# Substitutions in a nanobody modelled against a pyridoxamine 5'-phosphate oxidase family protein

The target was a pyridoxamine 5'-phosphate oxidase family protein. The site spanned helices, strands and loops, presenting both charged and nonpolar side chains.

Target sequence: MGKFYDVLTPALREFIARAPLFFTATAPLAADGRVNVSPKGGMDTFAVLDDRTVAYLDLIGSGAETIAHLRENGRITLMFCSFERQPKTLRLHGRGRCVFPGSPEWDALIGRFGDHPIPRSVVVVDVTRITDSCGFTVPEMTLVKERDLQDQWGARKSPQELEDYMRLKNTRSIDGLPARPHRPVTSPAPLS

Starting binder, a 118-residue nanobody (VHH): QVQLVETGGGLVQAGGSLRLSCATSGFIFRRMAMGWYRQAPGKERELVASITSRGTAKYADSVKGRFTISRDNAKNTISLEMNSLKPDDTAVYYCNIKGFVVVPLDNWGQGTQVTVSS

Modelled complex:
């Protein structure tokens, strides 16, 4: 019961805009590597750049599995669900890459999002396959409010504390793959 | 159709206070970051305050500590509380969506004039 689309049509863009959150899925190449799924809230962190390109603002937080997987192989799926009266599930399959602070591309993209206090990267996705499904078993739900707990956590941290957090927690995935959650100001690279 | 209606401007003496309000329609307000902008004669429009969909505010250095942005998702409005006003705050004030989610940014309202006399 799925349909294929060639581009992000106006109707699909409206569907995305109504979604209260979306999910990202990435995986490593290794056969015993762990698949990652991440929920992403706040539509002021998501942008449609053109008919086949989307981006989202990645905030400082737990784990850097998405970054590590995109660095290794680029495969990503984004999923949006309706929780409203009309059911629908939308999947965007594509190839993603992370853009970090301190590059010209970052400067060109960051104004597309709300002024969030703790940005880590912008994930840019070249969409290669767009499908929907009926979503008949996804329940109807009402959005009560947007949480601000991550922003509150970030507001308690100095820039150096945020950098230290990322260096300690976000340099490798749970499978040990290197990640680069933040562009170093002076230092070289990256992971051991 | 996106509509943005700014109110609450006026003439006030330096050191005074004003509260601006912005009524919005034609988009899913609670999911959007919003901003207050101002434009003085002969100058470019500038962002003075923004608020994320989650309620986190950010301010231009020139107004930090004096202005407070807030949002009311039940009424689809944003507000700007302006305290300790200075003559340099004189401008037409506009609200708009902040960023490039899926909504165009070229939909400006009429604005509301704020004039601060010495």

Numbering is sequential along each chain and follows no antibody scheme. All structures and binding outcomes were computed predictions, not measurements. Each trial was made from, and compared with, the best design so far, called the working design.

## 1. T56S

T56S, in CDR2, moved predicted binding upward. The starting binder could not be placed reliably on the target, whereas the variant could, with its Ser56 hydrogen-bonded to target Asp151. Removing the methyl group may have let the hydroxyl approach the carboxylate more easily. This became the working design.

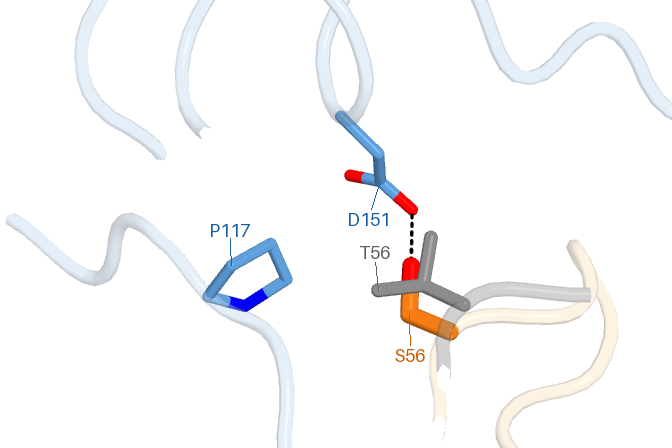
T56S near target Pro117 and Asp151, with the old side chain in gray, the new in orange and target residues in blue. Dashes in these pictures mark polar contacts in a single prediction; the discussion ignores those that don't recur across predictions.

## 2. I28V

Binding was modelled for I28V, in CDR1, which neither helped nor hurt. Binder Ile28 had rested against target Arg18, while the shorter valine only grazed it, suggesting that the isoleucine contact contributed little. Ile28 was retained.

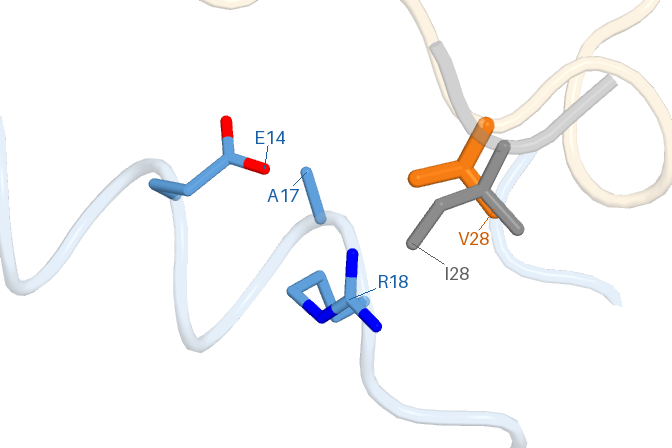
I28V beside target Glu14, Ala17 and Arg18.

## 3. S50N

The binder with S50N was expected to bind far less avidly than the working design. Its Ser50, in CDR2, had hydrogen-bonded to target Asp115, and the variant had no dependable placement. Asparagine can also donate hydrogen bonds, so its extra length was a plausible cause. Ser50 was kept.

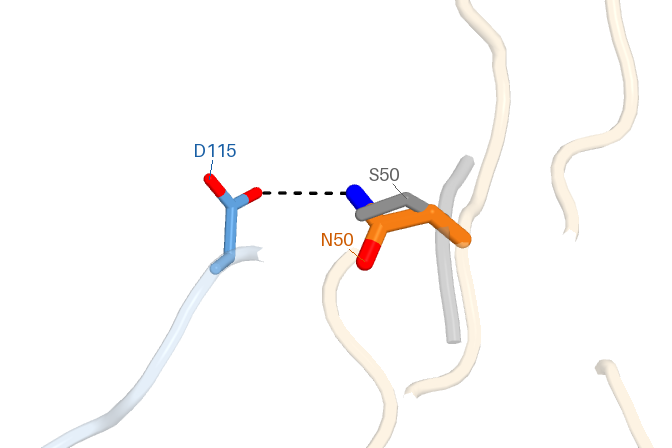
S50N next to target Asp115.

## 4. R31Y+S53G+V102R

The model indicated that R31Y+S53G+V102R, one substitution in each CDR, greatly weakened the interface. Binder Arg31 had hydrogen-bonded to the target Arg18 backbone and lain along Arg18, Ala19 and Pro20. Binder Ser53 had hydrogen-bonded to target Asp44, and binder Val102 had contacted target Arg13. No reliable complex emerged, and the loss could not be assigned to any one substitution. All were discarded.

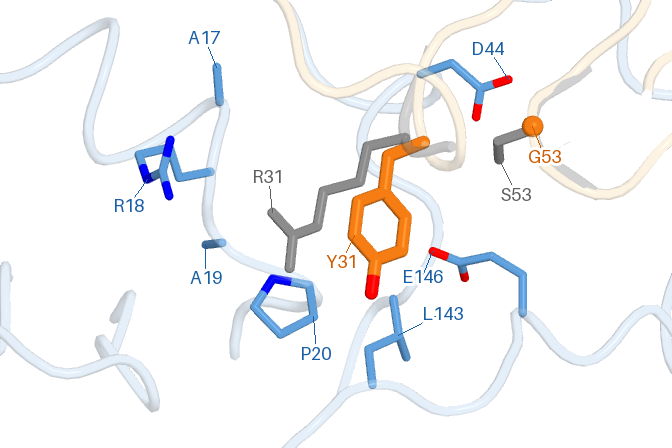
R31Y and S53G laid onto the earlier design's pose, near target Arg18, Ala19, Pro20 and Asp44.

## 5. G99D

With G99D, in CDR3, predicted affinity fell sharply. Binder Gly99 had only brushed target Gly111 and Arg112, and the variant could not be positioned with confidence. A carboxylate may have been poorly suited to the backbone carbonyls of this target loop. The working design was unchanged.

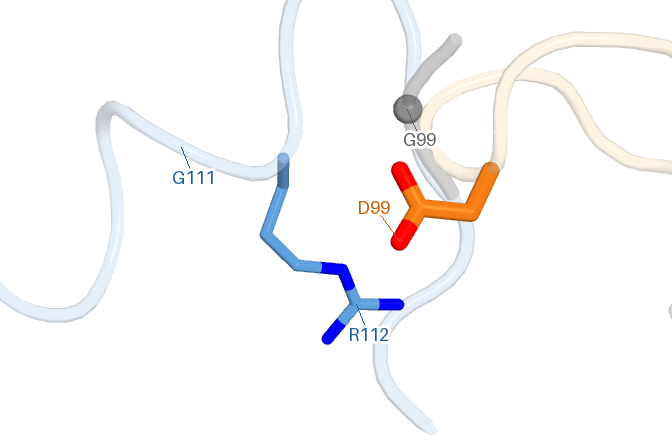
G99D beside target Gly111 and Arg112.

## 6. V102H

Against the target, the V102H variant was predicted to perform worse than the working design. Binder Val102, in CDR3, had packed against target Arg13, whereas histidine left the placement uncertain. A small aliphatic group probably suited that helix surface better than a polar ring. Val102 stayed.

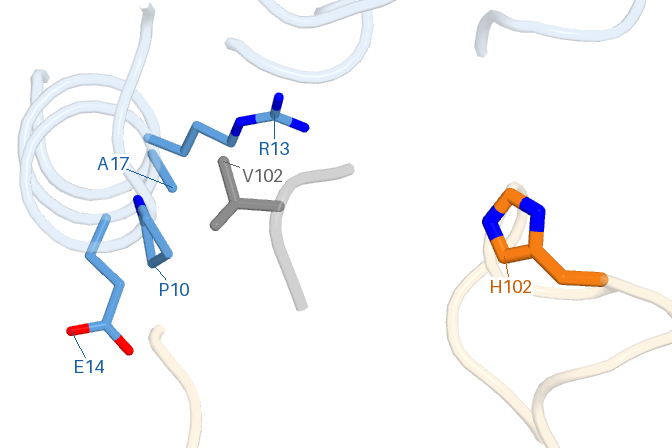
V102H laid onto the earlier design's pose, near target Pro10, Arg13, Glu14 and Ala17.

## 7. I28W

For I28W, the direction of predicted binding was upward. Binder Trp28 lay against target Arg18, as isoleucine had, and binder Val102 gained contact with target Val48. An indole offers arginine a broader face than isoleucine or valine does, which may explain the gain. I28W joined T56S in the working design.

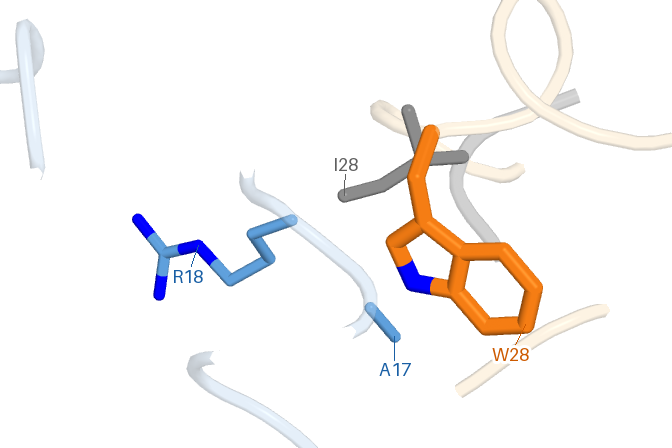
I28W beside target Ala17 and Arg18.

## 8. S53Y+G99L+F100G

Binding was computed for S53Y+G99L+F100G, which hurt it severely. Binder Ser53 had hydrogen-bonded to target Asp44. In the binder's CDR3, Gly99 had skimmed target Gly111 to Phe113, and Phe100 had met target Arg112 through packing and a backbone hydrogen bond. The variant gave no credible complex. Crowding or loss of the aromatic ring could have been responsible, but the effects were not separable, and the set was dropped.

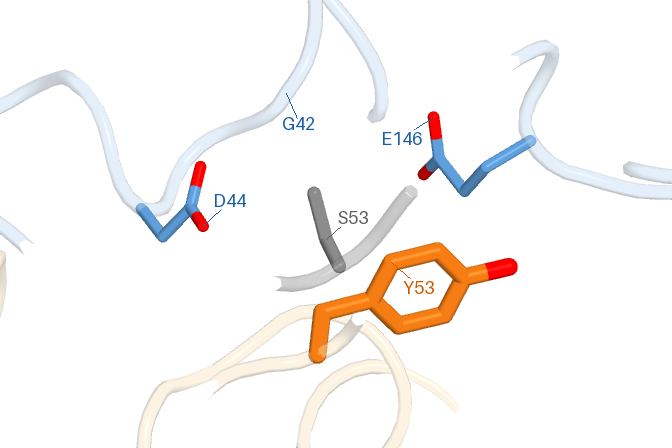
S53Y near target Gly42, Asp44 and Glu146.

## 9. F27L+T52I+V101K

The binder with F27L+T52I+V101K was expected to bind about as avidly as the working design. Its Leu27 lost the contact that phenylalanine had made with target Arg18. Its Ile52 kept threonine's contacts with target Asp115 and His116 and added Gly114. Neither valine nor lysine at binder position 101 engaged the target steadily.

Elsewhere, binder Phe100 reached target Ala47, while binder Ser56 and Val102 lost contact with target Asp151 and Val48, respectively. Gains and losses may have cancelled, and the substitutions were not adopted.

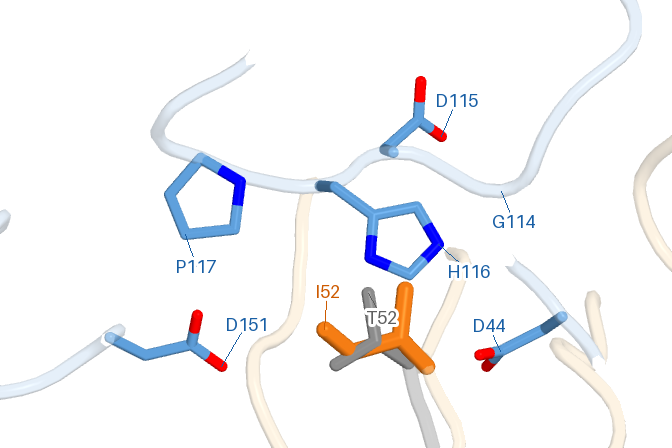
T52I with target residues including Gly114, Asp115 and His116.

## 10. M32S+G99N+F100Y

According to the model, M32S+G99N+F100Y greatly strengthened the interface. Where glycine had made only glancing contact, binder Asn99 hydrogen-bonded to the backbone of target Gly111, Arg112 and Phe113 and packed along Arg112 to Gly114. Binder Tyr100 gave up phenylalanine's contacts with target Arg112 and settled on target Ala17, previously contacted by binder Met32. The binder's new Ser32, in CDR1, merely grazed target Asp44.

Binder Trp28 also gained a hydrogen bond to target Glu14, and binder Val101 reached target Ala17, although binder Arg54 and Lys98 lost some contacts. A neutral amide can donate hydrogen bonds where the aspartate of trial 5 could not, making Asn99 a plausible contributor, but its effect was not isolated. All three substitutions entered the working design.

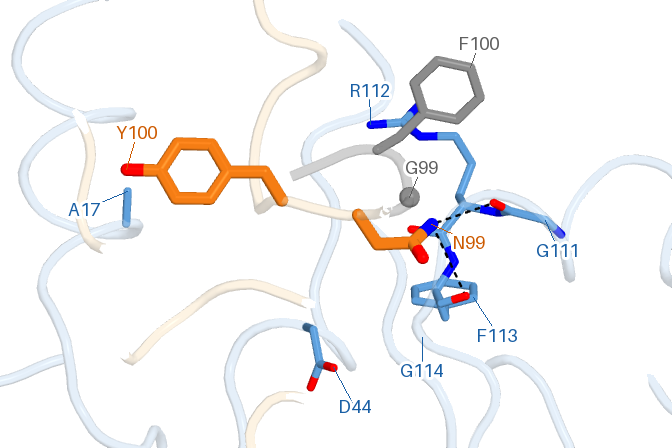
G99N and F100Y near target Ala17, Asp44 and Gly111 to Gly114.

## 11. A33T+R54N+V101I

With A33T+R54N+V101I, computed affinity dropped steeply. Binder Ala33, in CDR1, had rested on target Asp44. Binder Arg54, in CDR2, had formed a salt bridge with target Asp151, hydrogen-bonded to His116 and the Gly41 backbone, and contacted Glu146. Binder Val101 had sat among target Ile16, Ala17 and Met43, pairing its backbone with target Val48.

The variant had no trustworthy placement. Lost charge or added bulk may have been the cause, and none of the substitutions was kept.

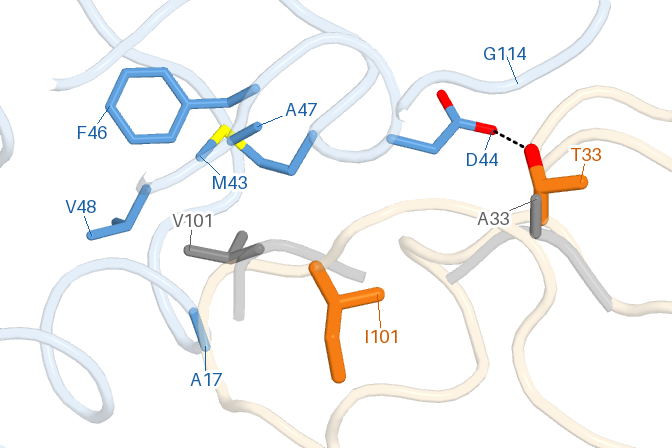
V101I and A33T with target residues including Ala17, Met43, Asp44 and Val48.

## 12. S32G+N99G+Y100F

The S32G+N99G+Y100F variant was predicted to perform far worse against the target than the working design. Binder Gly99 lost asparagine's hydrogen bonds to target Gly111 to Phe113, and binder Phe100 left target Ala17 for Ala47 and the Arg112 backbone. Binder Gly32, like serine, scarcely met target Asp44. Binder Trp28 and Arg30 also lost hydrogen bonds, while the neighbouring Phe27 gained packing. The result suggested that Asn99 and Tyr100 mattered, without separating them from each other or from position 32. The working design stood.

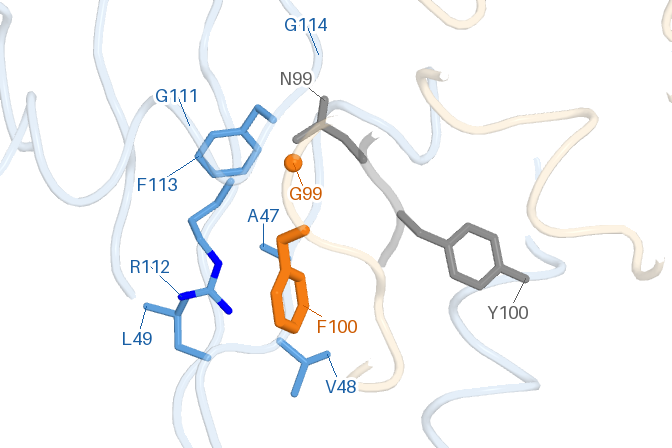
N99G and Y100F near target Ala47 to Leu49 and Gly111 to Gly114.

## 13. V101M

V101M sent predicted binding sharply downward. Binder Met101 contacted target Phe46, replacing valine's packing with target Ile16, Ala17 and Met43 and its backbone pairing with Val48. Binder Trp28 and Arg30 again lost hydrogen bonds. The longer side chain probably did not fit this nonpolar patch; lysine had been tolerated in trial 9, but before the position engaged the target. Val101 was retained.

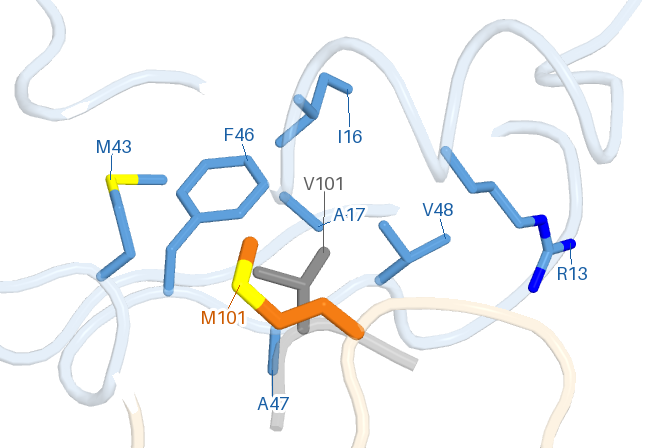
V101M among target residues including Ile16, Ala17, Met43, Phe46 and Val48.

## 14. S32D+R54E+K58R

Binding was modelled for S32D+R54E+K58R, which hurt it greatly. Binder Ser32 had been close to target Asp44, binder Arg54 had paired with target Asp151, and binder Lys58, in CDR2, had lain against target Asp115. The variant could not be placed reliably. Repulsion between the new carboxylates and this acidic surface was a likely cause, though individual effects were unresolved. The set was rejected.

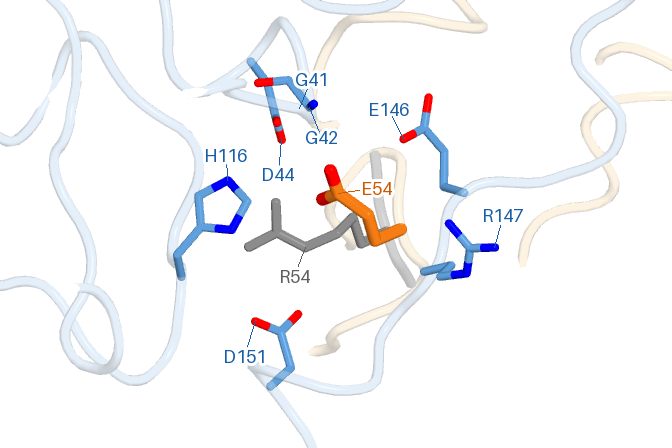
R54E laid onto the earlier design's pose, near target Gly41, His116, Glu146 and Asp151.

## 15. R30L

The binder with R30L, in CDR1, was expected to bind much less avidly than the working design. Its Leu30 still packed against target Leu143 but lacked arginine's hydrogen bond to that residue's backbone. Hydrogen bonds from binder Trp28 to target Glu14 and from binder Arg54 to target Gly41 also disappeared, despite some new packing elsewhere. Nonpolar contact alone appeared insufficient here, and Arg30 was kept.

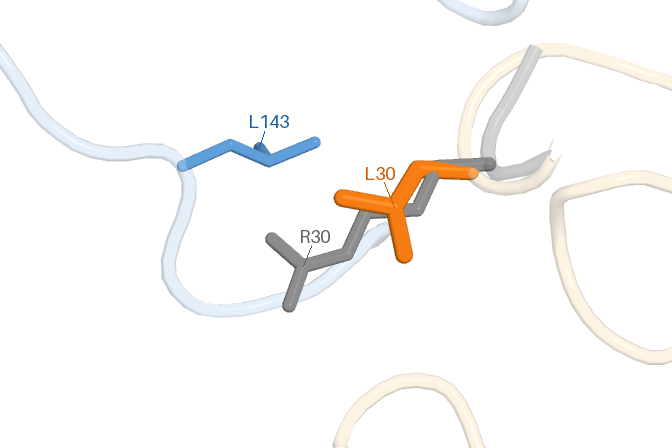
R30L beside target Leu143.

## 16. S32H

The model indicated that S32H greatly weakened the interface. Binder Ser32 had touched target Asp44 only lightly, yet histidine left no reliable complex, so lost contacts did not explain the result. A rigid ring may have been harder to accommodate than serine or the earlier, flexible methionine. Ser32 remained.

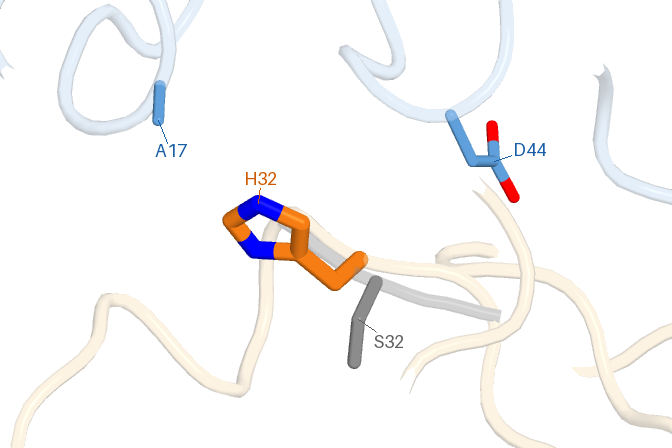
S32H near target Ala17 and Asp44.

## 17. R54S

With R54S, predicted affinity fell steeply. Binder Ser54 contacted target Glu146 and Asp148 but lost arginine's salt bridge to target Asp151 and its hydrogen bonds to Gly41 and His116. Binder Phe27 also replaced Trp28 against target Glu14, Ala17 and Arg18. This single substitution suggested a need for a long, positive side chain, consistent with trials 11 and 14. Arg54 was retained.

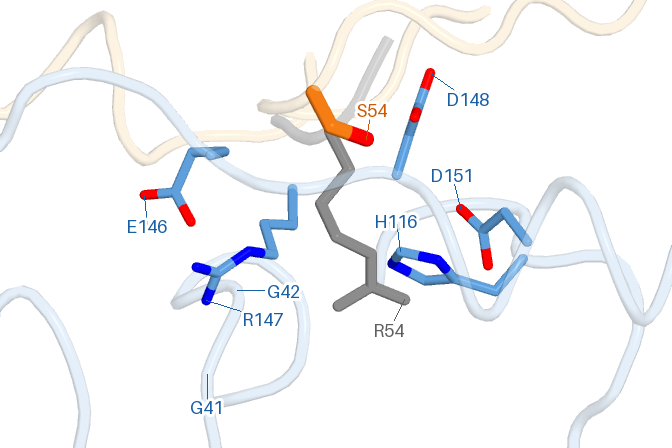
R54S with target residues including Gly41, His116, Glu146, Asp148 and Asp151.

## Final design

The best design came from trial 10 and carried I28W+M32S+T56S+G99N+F100Y. It was predicted to bind far better than the starting nanobody, with moderate confidence in the modelled interface.

Final sequence: QVQLVETGGGLVQAGGSLRLSCATSGFWFRRSAMGWYRQAPGKERELVASITSRGSAKYADSVKGRFTISRDNAKNTISLEMNSLKPDDTAVYYCNIKNYVVVPLDNWGQGTQVTVSS

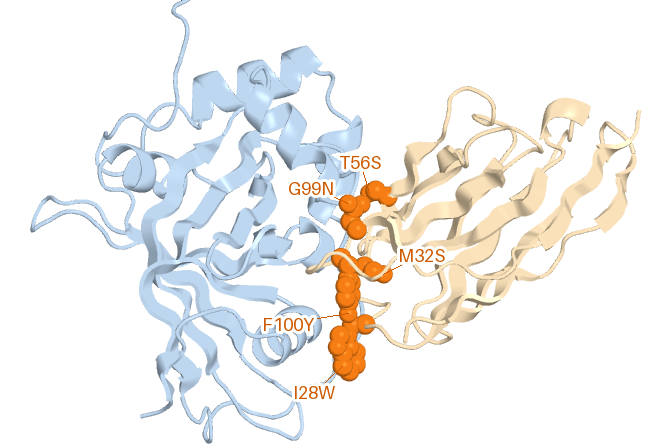
The final complex, with the target in pale blue, the binder in pale orange and side chains that differ from the start as orange spheres.

## What the predictions favored

Facing the target's acidic residues, the predictions favored a binder with positive charges and small hydroxyls: Arg54 and Ser56 at target Asp151, Lys98 and Ser50 at target Asp115, and Ser53 at target Asp44. Exposed target backbone suited hydrogen-bond donors, namely binder Arg30 at target Leu143, binder Arg31 at target Arg18 and Ala19, and binder Asn99 at target Gly111 to Phe113. Support for Arg31, Ser53 and Asn99 came from combined substitutions, and that for Lys98 from contacts alone.

Along the target helix from Arg13 to Arg18, the favored binder had a large aromatic at position 28, compact valines at 101 and 102, and Tyr100 in combination with Ser32 and Asn99. The predictions argued against removing the binder's arginines at 30 or 54, placing an acid at 99, or introducing histidine at 32 or 102, asparagine at 50 or methionine at 101.